# Nanobody variants against acylphosphatase

Target, acylphosphatase: MIKQIKIKVYGQVQMVMFRDSVRRQAKKLGLTGWVKNEPDDTVQIFAEGDEEGLKELVKWCYNGPVLARVDKIDVEWGEATGKFDKFKIE

Starting nanobody (both chains numbered sequentially, without an antibody scheme): EVQLVESGGGVVQPGGSLRLSCVASRIIVSETYMAWYRQTPGNQRDWLATIWIDGRLNYADSVKGRFTVSRDNAKNTVYLQMNSLRPEDTALYYCRDQLLGYWGQGTLVTVSS

In silico complex, binder last:
Amino acid sequence: MIKQIKIKVYGQVQMVMFRDSVRRQAKKLGLTGWVKNEPDDTVQIFAEGDEEGLKELVKWCYNGPVLARVDKIDVEWGEATGKFDKFKIE
Amino acid sequence: EVQLVESGGGVVQPGGSLRLSCVASRIIVSETYMAWYRQTPGNQRDWLATIWIDGRLNYADSVKGRFTVSRDNAKNTVYLQMNSLRPEDTALYYCRDQLLGYWGQGTLVTVSS
Repeated sequence: MIKQIKIKVYGQVQMVMFRDSVRRQAKKLGLTGWVKNEPDDTVQIFAEGDEEGLKELVKWCYNGPVLARVDKIDVEWGEATGKFDKFKIE
Repeated sequence: EVQLVESGGGVVQPGGSLRLSCVASRIIVSETYMAWYRQTPGNQRDWLATIWIDGRLNYADSVKGRFTVSRDNAKNTVYLQMNSLRPEDTALYYCRDQLLGYWGQGTLVTVSS
């Protein structure tokens, strides 16, 4: 089932290659959308694709890249818009 | 449909202890990220602790050392052991599946003399 997820990642997660790593994982999982750094020091992810692929992306985010420390993650599930054809860093 | 049912709330004096339970159905607690939150009136829900799929535990600074999360996979249940309770711990306590985003209904904890 094609779904949408918003993922907000808290911790020491900026300046540690998090966004590039998310893009690589999203591409591997066939997901579209974007990832960006937010002014509150979090990483925000907006992803669409197969529900199981989106769950795997969340699980990956809990560990993150080697230099990151992930403290918590908030998720919000929704219906896919179909507006994205790739996964971008914003 | 996923259901999370918290229990174990009640009234306790400062310095006391309570153990909260969260029984899950239609999900397996060892296959997701289970968390505890609390909420006071007029405020957003505050994250307290998460137990990860691999058993790792992470706590908010405000409860570290006083609260302990555990998981009983045979009962599909997550616990929050709350020790050294203070009046500021008075809140509605929720468990949450942080992979799928489901919330429980909450259980009320009141710390009062």

All structures and effects described here were predicted, and none was measured.

## Round 1

The starting design, as the first reference, received aspartate in place of Glu31 (CDR1) and arginine in place of Trp52 (CDR2). Glu31 had no steady contact, while Trp52 lay against the target's helical Tyr62.

The variant was predicted to bind more strongly and became the reference. Arg52 still rested on Tyr62 and added hydrogen bonds to the target backbone at Tyr62 and Val70, although binder Asn58 lost its bond to the backbone of target Asp71. Asp31 made no steady contact, so arginine's long, hydrogen-bonding side chain was the likelier contributor, but it was not tested alone.

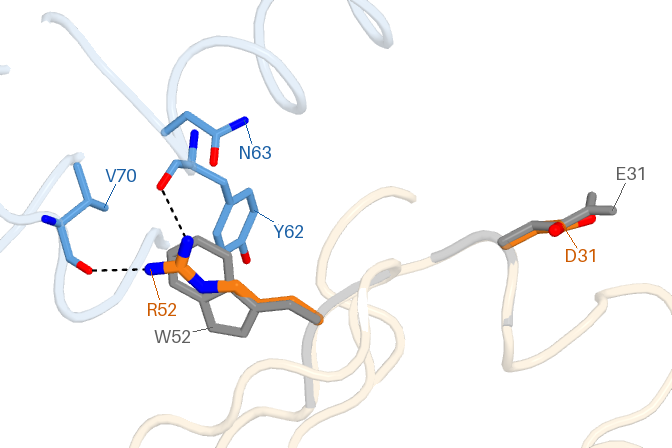
Arginine in place of Trp52 and aspartate in place of Glu31 (old side chains gray, new orange), with target Tyr62, Asn63 and Val70 (blue). Only one of the repeated predictions is pictured each time, with dashes for its possible hydrogen bonds; the text follows the consensus of the predictions, so the two can differ.

## Round 2

Leucine was put in place of both Arg52 and Ile53 (CDR2), and glutamine in place of Leu100 (CDR3). Besides the Arg52 bonds, this affected the packing of Ile53 on target Lys59 and of Leu100 on target Lys55.

The model indicated severely impaired binding, and the reference was kept. No reliable pose emerged. Leucine cannot form arginine's side-chain hydrogen bonds, but any of the changes could have contributed.

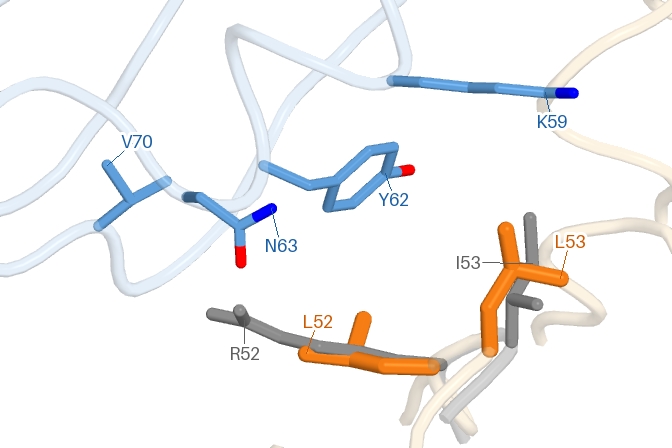
Leucine in place of Arg52 and Ile53, with target Lys59, Tyr62, Asn63 and Val70.

## Round 3

This round placed phenylalanine in place of Tyr33 (CDR1) and leucine in place of both Arg52 and Asn58 (CDR2). Tyr33 lay against target Lys59 and Tyr62, Arg52 bonded to the target backbone, and Asn58 only grazed target Val70 and Asp71.

The predicted effect was strongly unfavorable, and the changes were dropped. All three new residues touched target Tyr62, and Phe33 also met Val58 and Lys59. However, the position 52 hydrogen bonds disappeared, as did binder Tyr37's bond to target Asp74 and binder Leu99's contact with Lys59. Nonpolar packing apparently could not compensate.

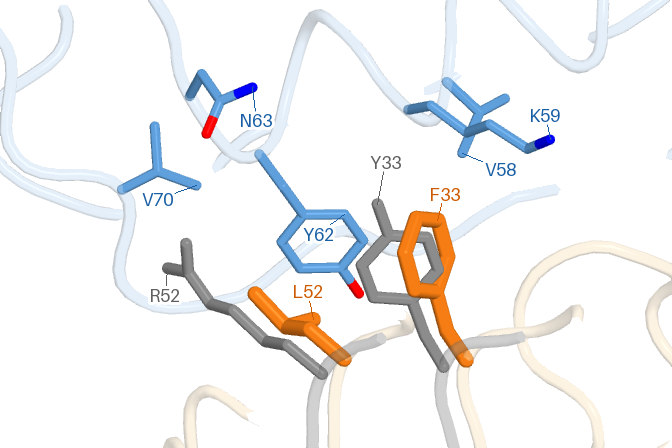
Phenylalanine in place of Tyr33 and leucine in place of Arg52, with target Val58, Lys59, Tyr62 and Val70.

## Round 4

Histidine was introduced in place of Thr32 (CDR1), which had no steady contact, and isoleucine in place of Leu100, which touched target Lys55.

Predicted affinity fell sharply, leaving the reference unchanged. His32 stayed off the target, while Ile100 reached both Lys55 and the target's strand residue Trp77. The contacts did not explain the loss.

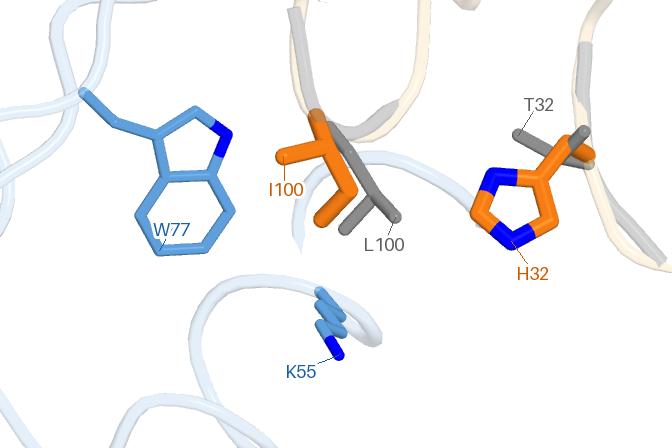
Isoleucine in place of Leu100 and histidine in place of Thr32, with target Lys55 and Trp77.

## Round 5

The single change was isoleucine in place of Gly101 (CDR3), which only brushed target Val75.

This variant was expected to bind far less strongly and was set aside. Ile101 lay against target Trp77, and binder Asn58 gained contact with target Asp71. Added contacts alone could not account for this; the loop may have accommodated the branched side chain poorly with these neighbors.

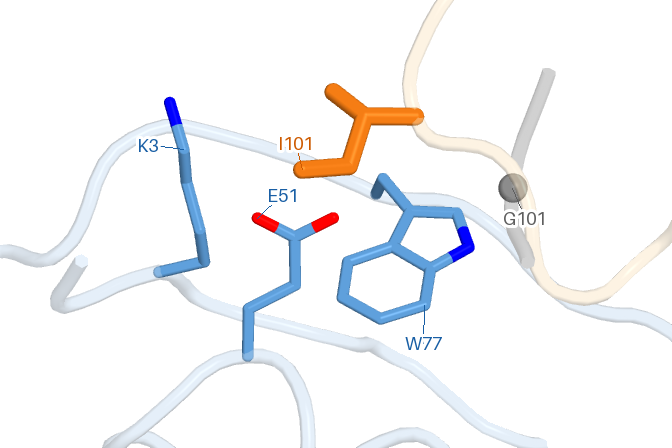
Isoleucine in place of Gly101, with the old binder laid onto the new pose and target Lys3, Glu51 and Trp77.

## Round 6

CDR3 received asparagine in place of Gln98, methionine in place of Leu100 and isoleucine in place of Gly101. Gln98 hydrogen-bonded to target Tyr62 and the Ile73 backbone, Leu100 touched Lys55, and Gly101 brushed Val75.

The model indicated improved binding, and the variant became the reference. Met100 spanned target Lys55 and Trp77, Ile101 now sat on Val75, and binder Asn58 met Asp71. Asn98 made only marginal contacts. Binder Tyr37 and Arg96 lost their hydrogen bonds to target Asp74 and the Val75 backbone, respectively, and Leu99 left Lys59.

Because Ile101 alone had been unfavorable, its effect appeared to depend on its neighbors. Flexible methionine and the shorter asparagine may have let the loop settle on the nonpolar strand residues.

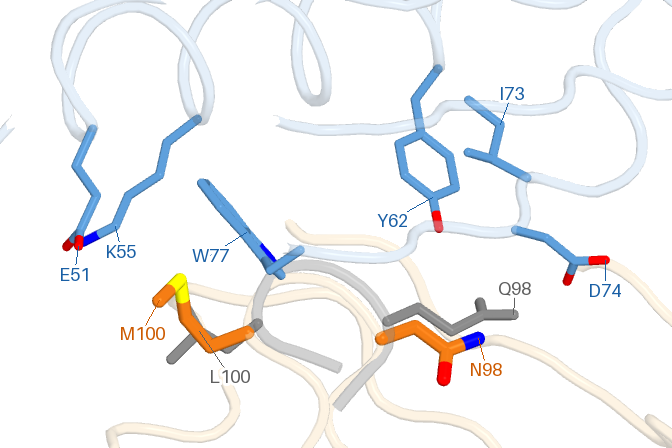
Asparagine in place of Gln98 and methionine in place of Leu100, with target Lys55, Tyr62, Ile73 and Trp77.

## Round 7

Arginine was tried in place of Asp54 (CDR2), which lay at the edge of target Asn63.

The computed effect was highly unfavorable, so Asp54 stayed. Arg54 found no steady contact, and binder Arg56 lost its hydrogen bond to Asn63. Aspartate may have helped position Arg56, whereas another positive charge could have repelled it.

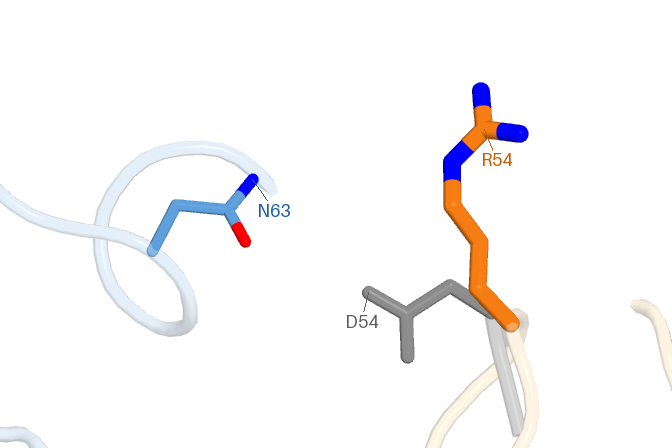
Arginine in place of Asp54, with target Asn63.

## Round 8

CDR2 received tyrosine in place of Arg52 and glutamine in place of Arg56. These arginines bonded to the target's Tyr62 and Val70 backbone and to its Asn63, respectively.

Modelled affinity dropped steeply, and both arginines were retained. Tyr52 kept the packing and backbone bond at Tyr62 but not the Val70 bond, and Gln56 scarcely reached Asn63. Binder Asn58 gained backbone bonds to target Val70 and Asp71, which apparently did not make up for the arginines.

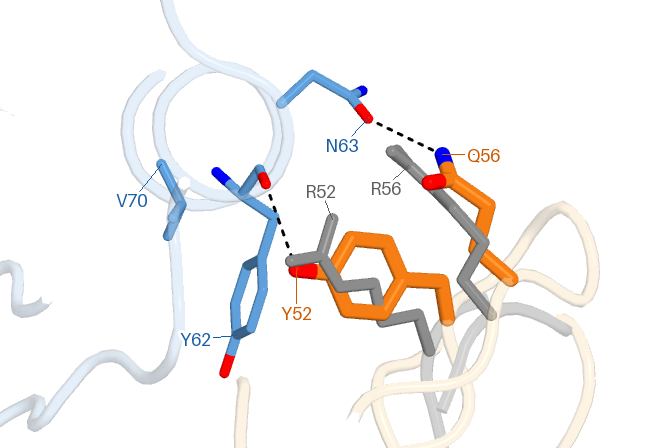
Tyrosine in place of Arg52 and glutamine in place of Arg56, with target Tyr62, Asn63 and Val70.

## Round 9

Glutamate was put in place of Tyr33 and lysine in place of Arg52. Both original residues rested on target Tyr62, with Tyr33 also touching Lys59 and Arg52 bonding to the backbone.

The variant was predicted to bind much more weakly and was discarded. Its pose was uncertain. Glutamate lacks the aromatic face, and lysine keeps arginine's charge without its branched hydrogen-bonding group; either could have mattered.

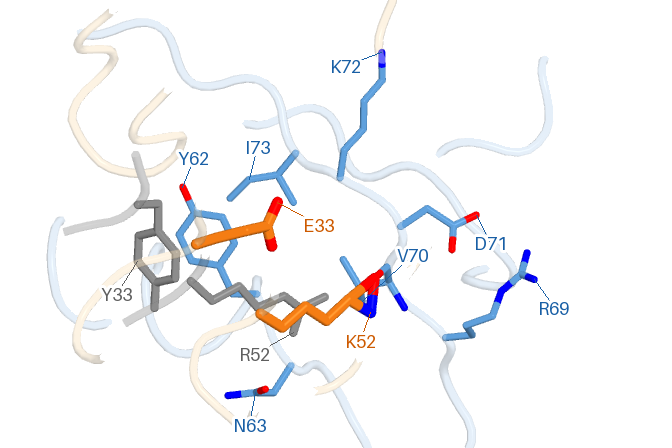
Lysine in place of Arg52 and glutamate in place of Tyr33, with target Tyr62, Asn63 and Arg69 to Ile73.

## Round 10

Lysine was introduced in place of Arg96 (CDR3). This arginine had formed a salt bridge with target Asp74 in the starting design but now only skimmed Val75.

The model indicated improved binding, making this variant the reference. Lys96 had no steady contact, but binder Asn98 gained hydrogen bonds to target Tyr62 and the Ile73 backbone. The benefit was probably indirect, with the slimmer lysine letting Asn98 approach.

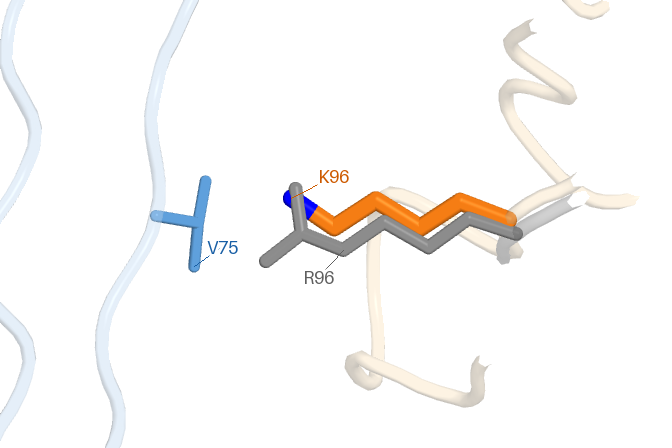
Lysine in place of Arg96, with target Val75.

## Round 11

The change was aspartate in place of Thr50 (CDR2), which had no steady target contact.

The prediction was strongly unfavorable, and Thr50 was kept. Asp50 came just within reach of target Asp71, suggesting repulsion between like charges or a cost of partly burying a carboxylate.

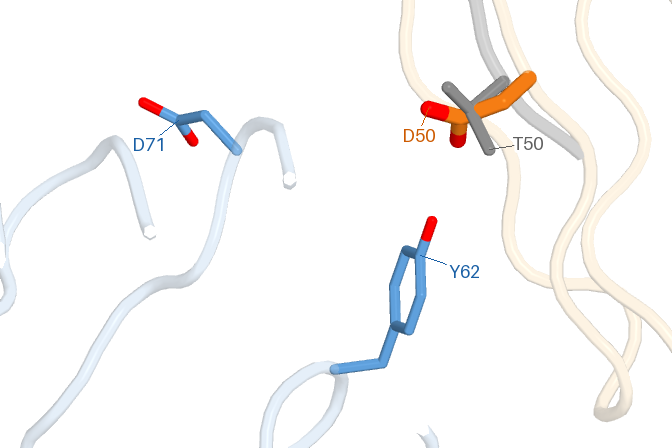
Aspartate in place of Thr50, with target Tyr62 and Asp71.

## Round 12

This variant carried glutamine in place of Arg56, tryptophan in place of Asn98 and glutamate in place of Leu99 (CDR3). Arg56 bonded to target Asn63, and Asn98 to Tyr62 and Ile73. Leu99 lay on target Lys55 and Val58 and bonded to Trp77 through its own backbone.

Predicted affinity fell greatly, and the reference stood. The complex could not be placed with confidence. Excess bulk at 98 and a charge against Val58 were plausible but unseparated causes.

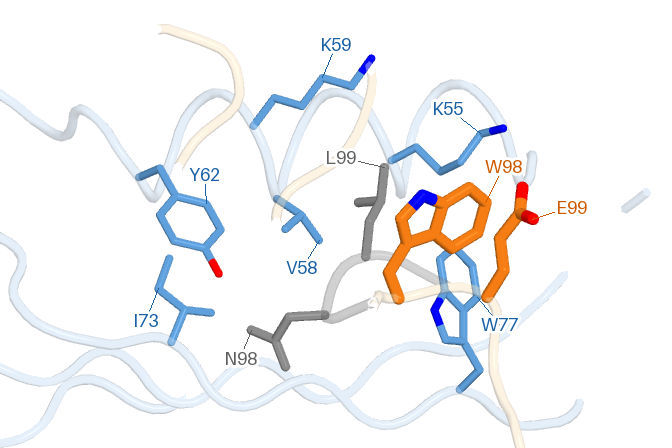
Tryptophan in place of Asn98 and glutamate in place of Leu99, laid onto the earlier design's pose, with target Lys55, Val58, Tyr62 and Ile73.

## Round 13

Lysine was tested in place of Tyr33, which lay against target Lys59 and Tyr62.

The variant was expected to bind far less strongly and was not kept. No dependable pose was found. This lone change implicated position 33 directly, probably through loss of ring packing and a positive charge beside Lys59.

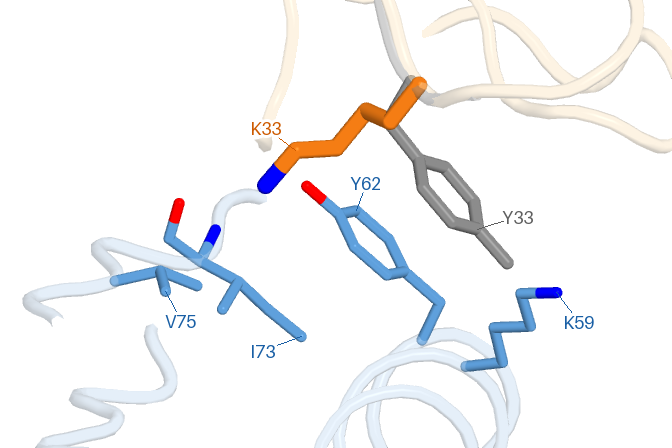
Lysine in place of Tyr33, laid onto the earlier design's pose, with target Lys59, Tyr62, Ile73 and Val75.

## Round 14

The changes were asparagine in place of Arg52, threonine in place of Leu57 (CDR2) and leucine in place of Met100. Arg52 held its backbone bonds, Leu57 had no steady contact, and Met100 spanned target Lys55 and Trp77.

The model indicated impaired binding, and the reference remained. Asn52 hardly reached target Tyr62, Thr57 stayed off the target, and Leu100 touched only Lys55. Shorter reach at 52 and 100 may have been responsible.

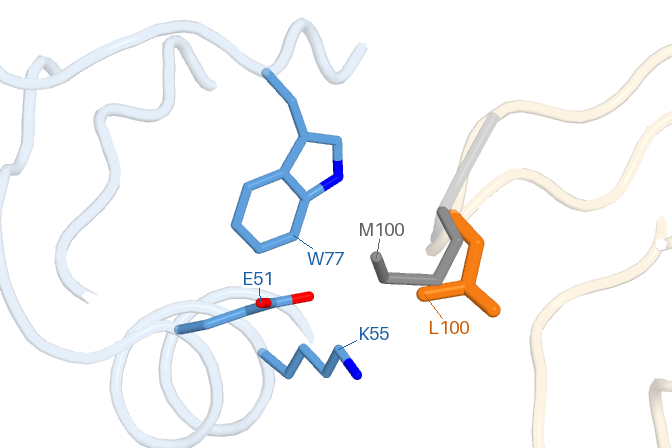
Leucine in place of Met100, with target Glu51, Lys55 and Trp77.

## Round 15

Phenylalanine was put in place of Arg56, lysine in place of Asn98 and tyrosine in place of Leu99. The first two originals hydrogen-bonded to target Asn63, Tyr62 and Ile73, while Leu99 sat on Lys55 and Val58.

The computed effect was very unfavorable, and the changes were abandoned. The pose was unresolved. Lost hydrogen bonds or crowding in CDR3 could have contributed.

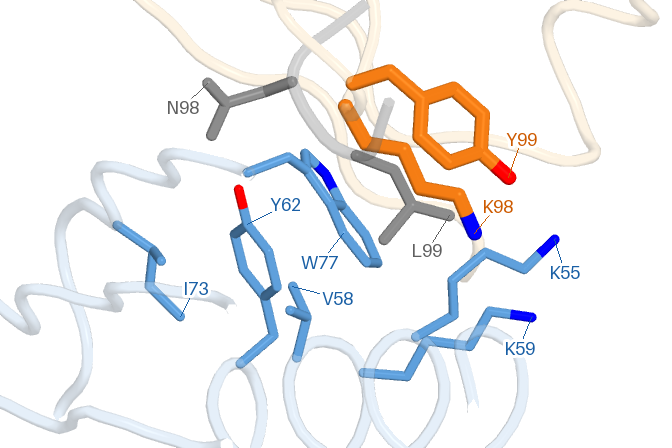
Tyrosine in place of Leu99 and lysine in place of Asn98, laid onto the earlier design's pose, with target Lys55, Val58, Tyr62 and Ile73.

## Round 16

Isoleucine was introduced in place of Leu99, which contacted target Lys55, Val58 and, through its backbone, Trp77.

Modelled affinity fell markedly, so leucine stayed. Ile99 kept the Lys55 contact and the Trp77 bond but touched Lys59 instead of Val58. Branching closer to the backbone probably cost it the nonpolar fit against valine.

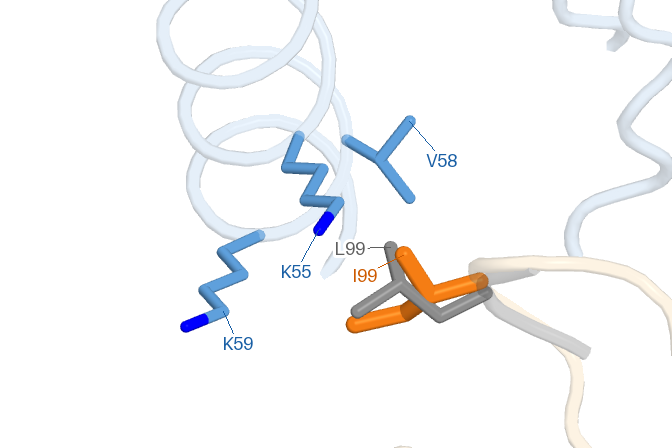
Isoleucine in place of Leu99, with target Lys55, Val58 and Lys59.

## Round 17

Tryptophan was tried in place of Met100, which lay across target Lys55 and Trp77.

The variant was predicted to bind much less strongly, and methionine was retained. Trp100 kept both contacts and added target Glu51, so no missing contact explained the result. The rigid ring may have fitted less well than a flexible chain.

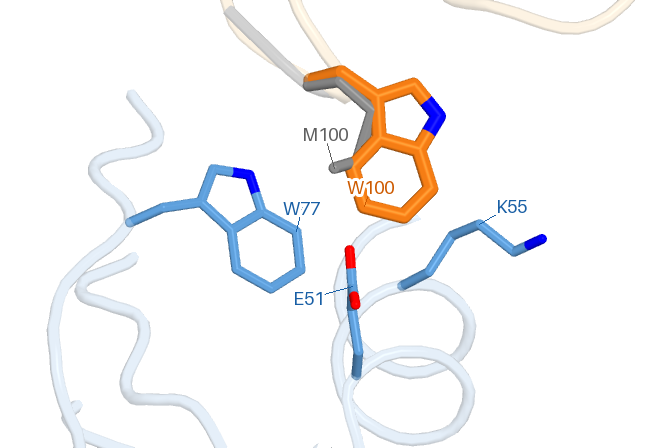
Tryptophan in place of Met100, with target Glu51, Lys55 and Trp77.

## Round 18

This round placed phenylalanine in place of Tyr33, threonine in place of Asn58 and valine in place of Leu99. The originals touched target Lys59 and Tyr62, Asp71, and Lys55 and Val58, respectively.

The model indicated greatly impaired binding, and the reference was kept. No trustworthy pose resulted. Valine shares the branching that fared poorly with Ile99, although the other changes could not be excluded.

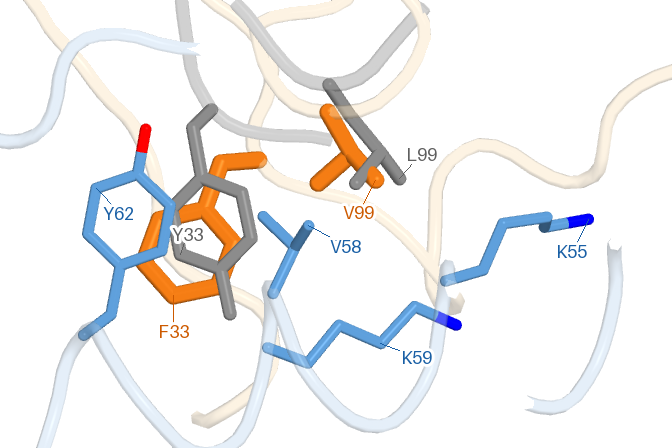
Valine in place of Leu99 and phenylalanine in place of Tyr33, with target Lys55, Val58, Lys59 and Tyr62.

## Final design

The best design came from round 10 and carried Asp31, Arg52, Lys96, Asn98, Met100 and Ile101. It was predicted to bind far better than the start, with a confidently modelled interface.

Final sequence: EVQLVESGGGVVQPGGSLRLSCVASRIIVSDTYMAWYRQTPGNQRDWLATIRIDGRLNYADSVKGRFTVSRDNAKNTVYLQMNSLRPEDTALYYCKDNLMIYWGQGTLVTVSS

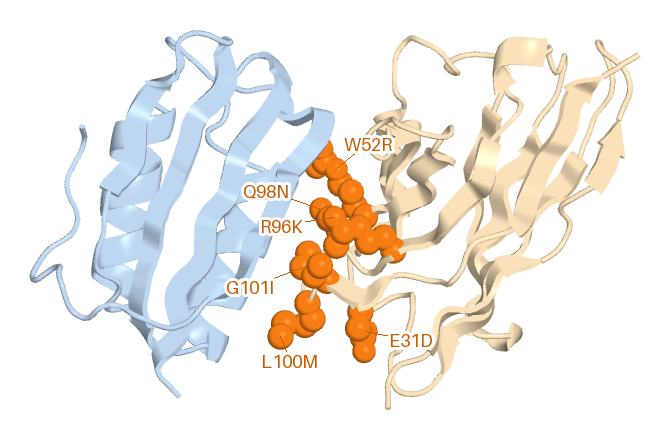
The final complex, with the target pale blue, the binder pale orange and side chains differing from the start as orange spheres.

## What the predictions favor

Around target Tyr62, the predictions favored tyrosine at binder position 33 for packing, arginine at 52 for bonds to the Tyr62 and Val70 backbone, and a small amide at 98, with lysine at 96, for bonds to Tyr62 and Ile73. Binder Arg56, apparently supported by Asp54, bonded to target Asn63. Binder Trp47, Ile53 and Asn58 added packing on target Lys72, Lys59 and Asp71, respectively.

The target's Lys55, Val58, Val75 and Trp77 favored fitted nonpolar side chains: leucine at 99, flexible methionine at 100 and, in that setting, isoleucine at 101.

Single changes argued against lysine at 33, aspartate at 50, arginine at 54, isoleucine at 99, tryptophan at 100, and isoleucine at 101 without its accompanying CDR3 changes. Every variant that replaced Arg52 or Arg56 also fared worse, though always alongside other changes. Extra contacts alone did not ensure better predicted binding.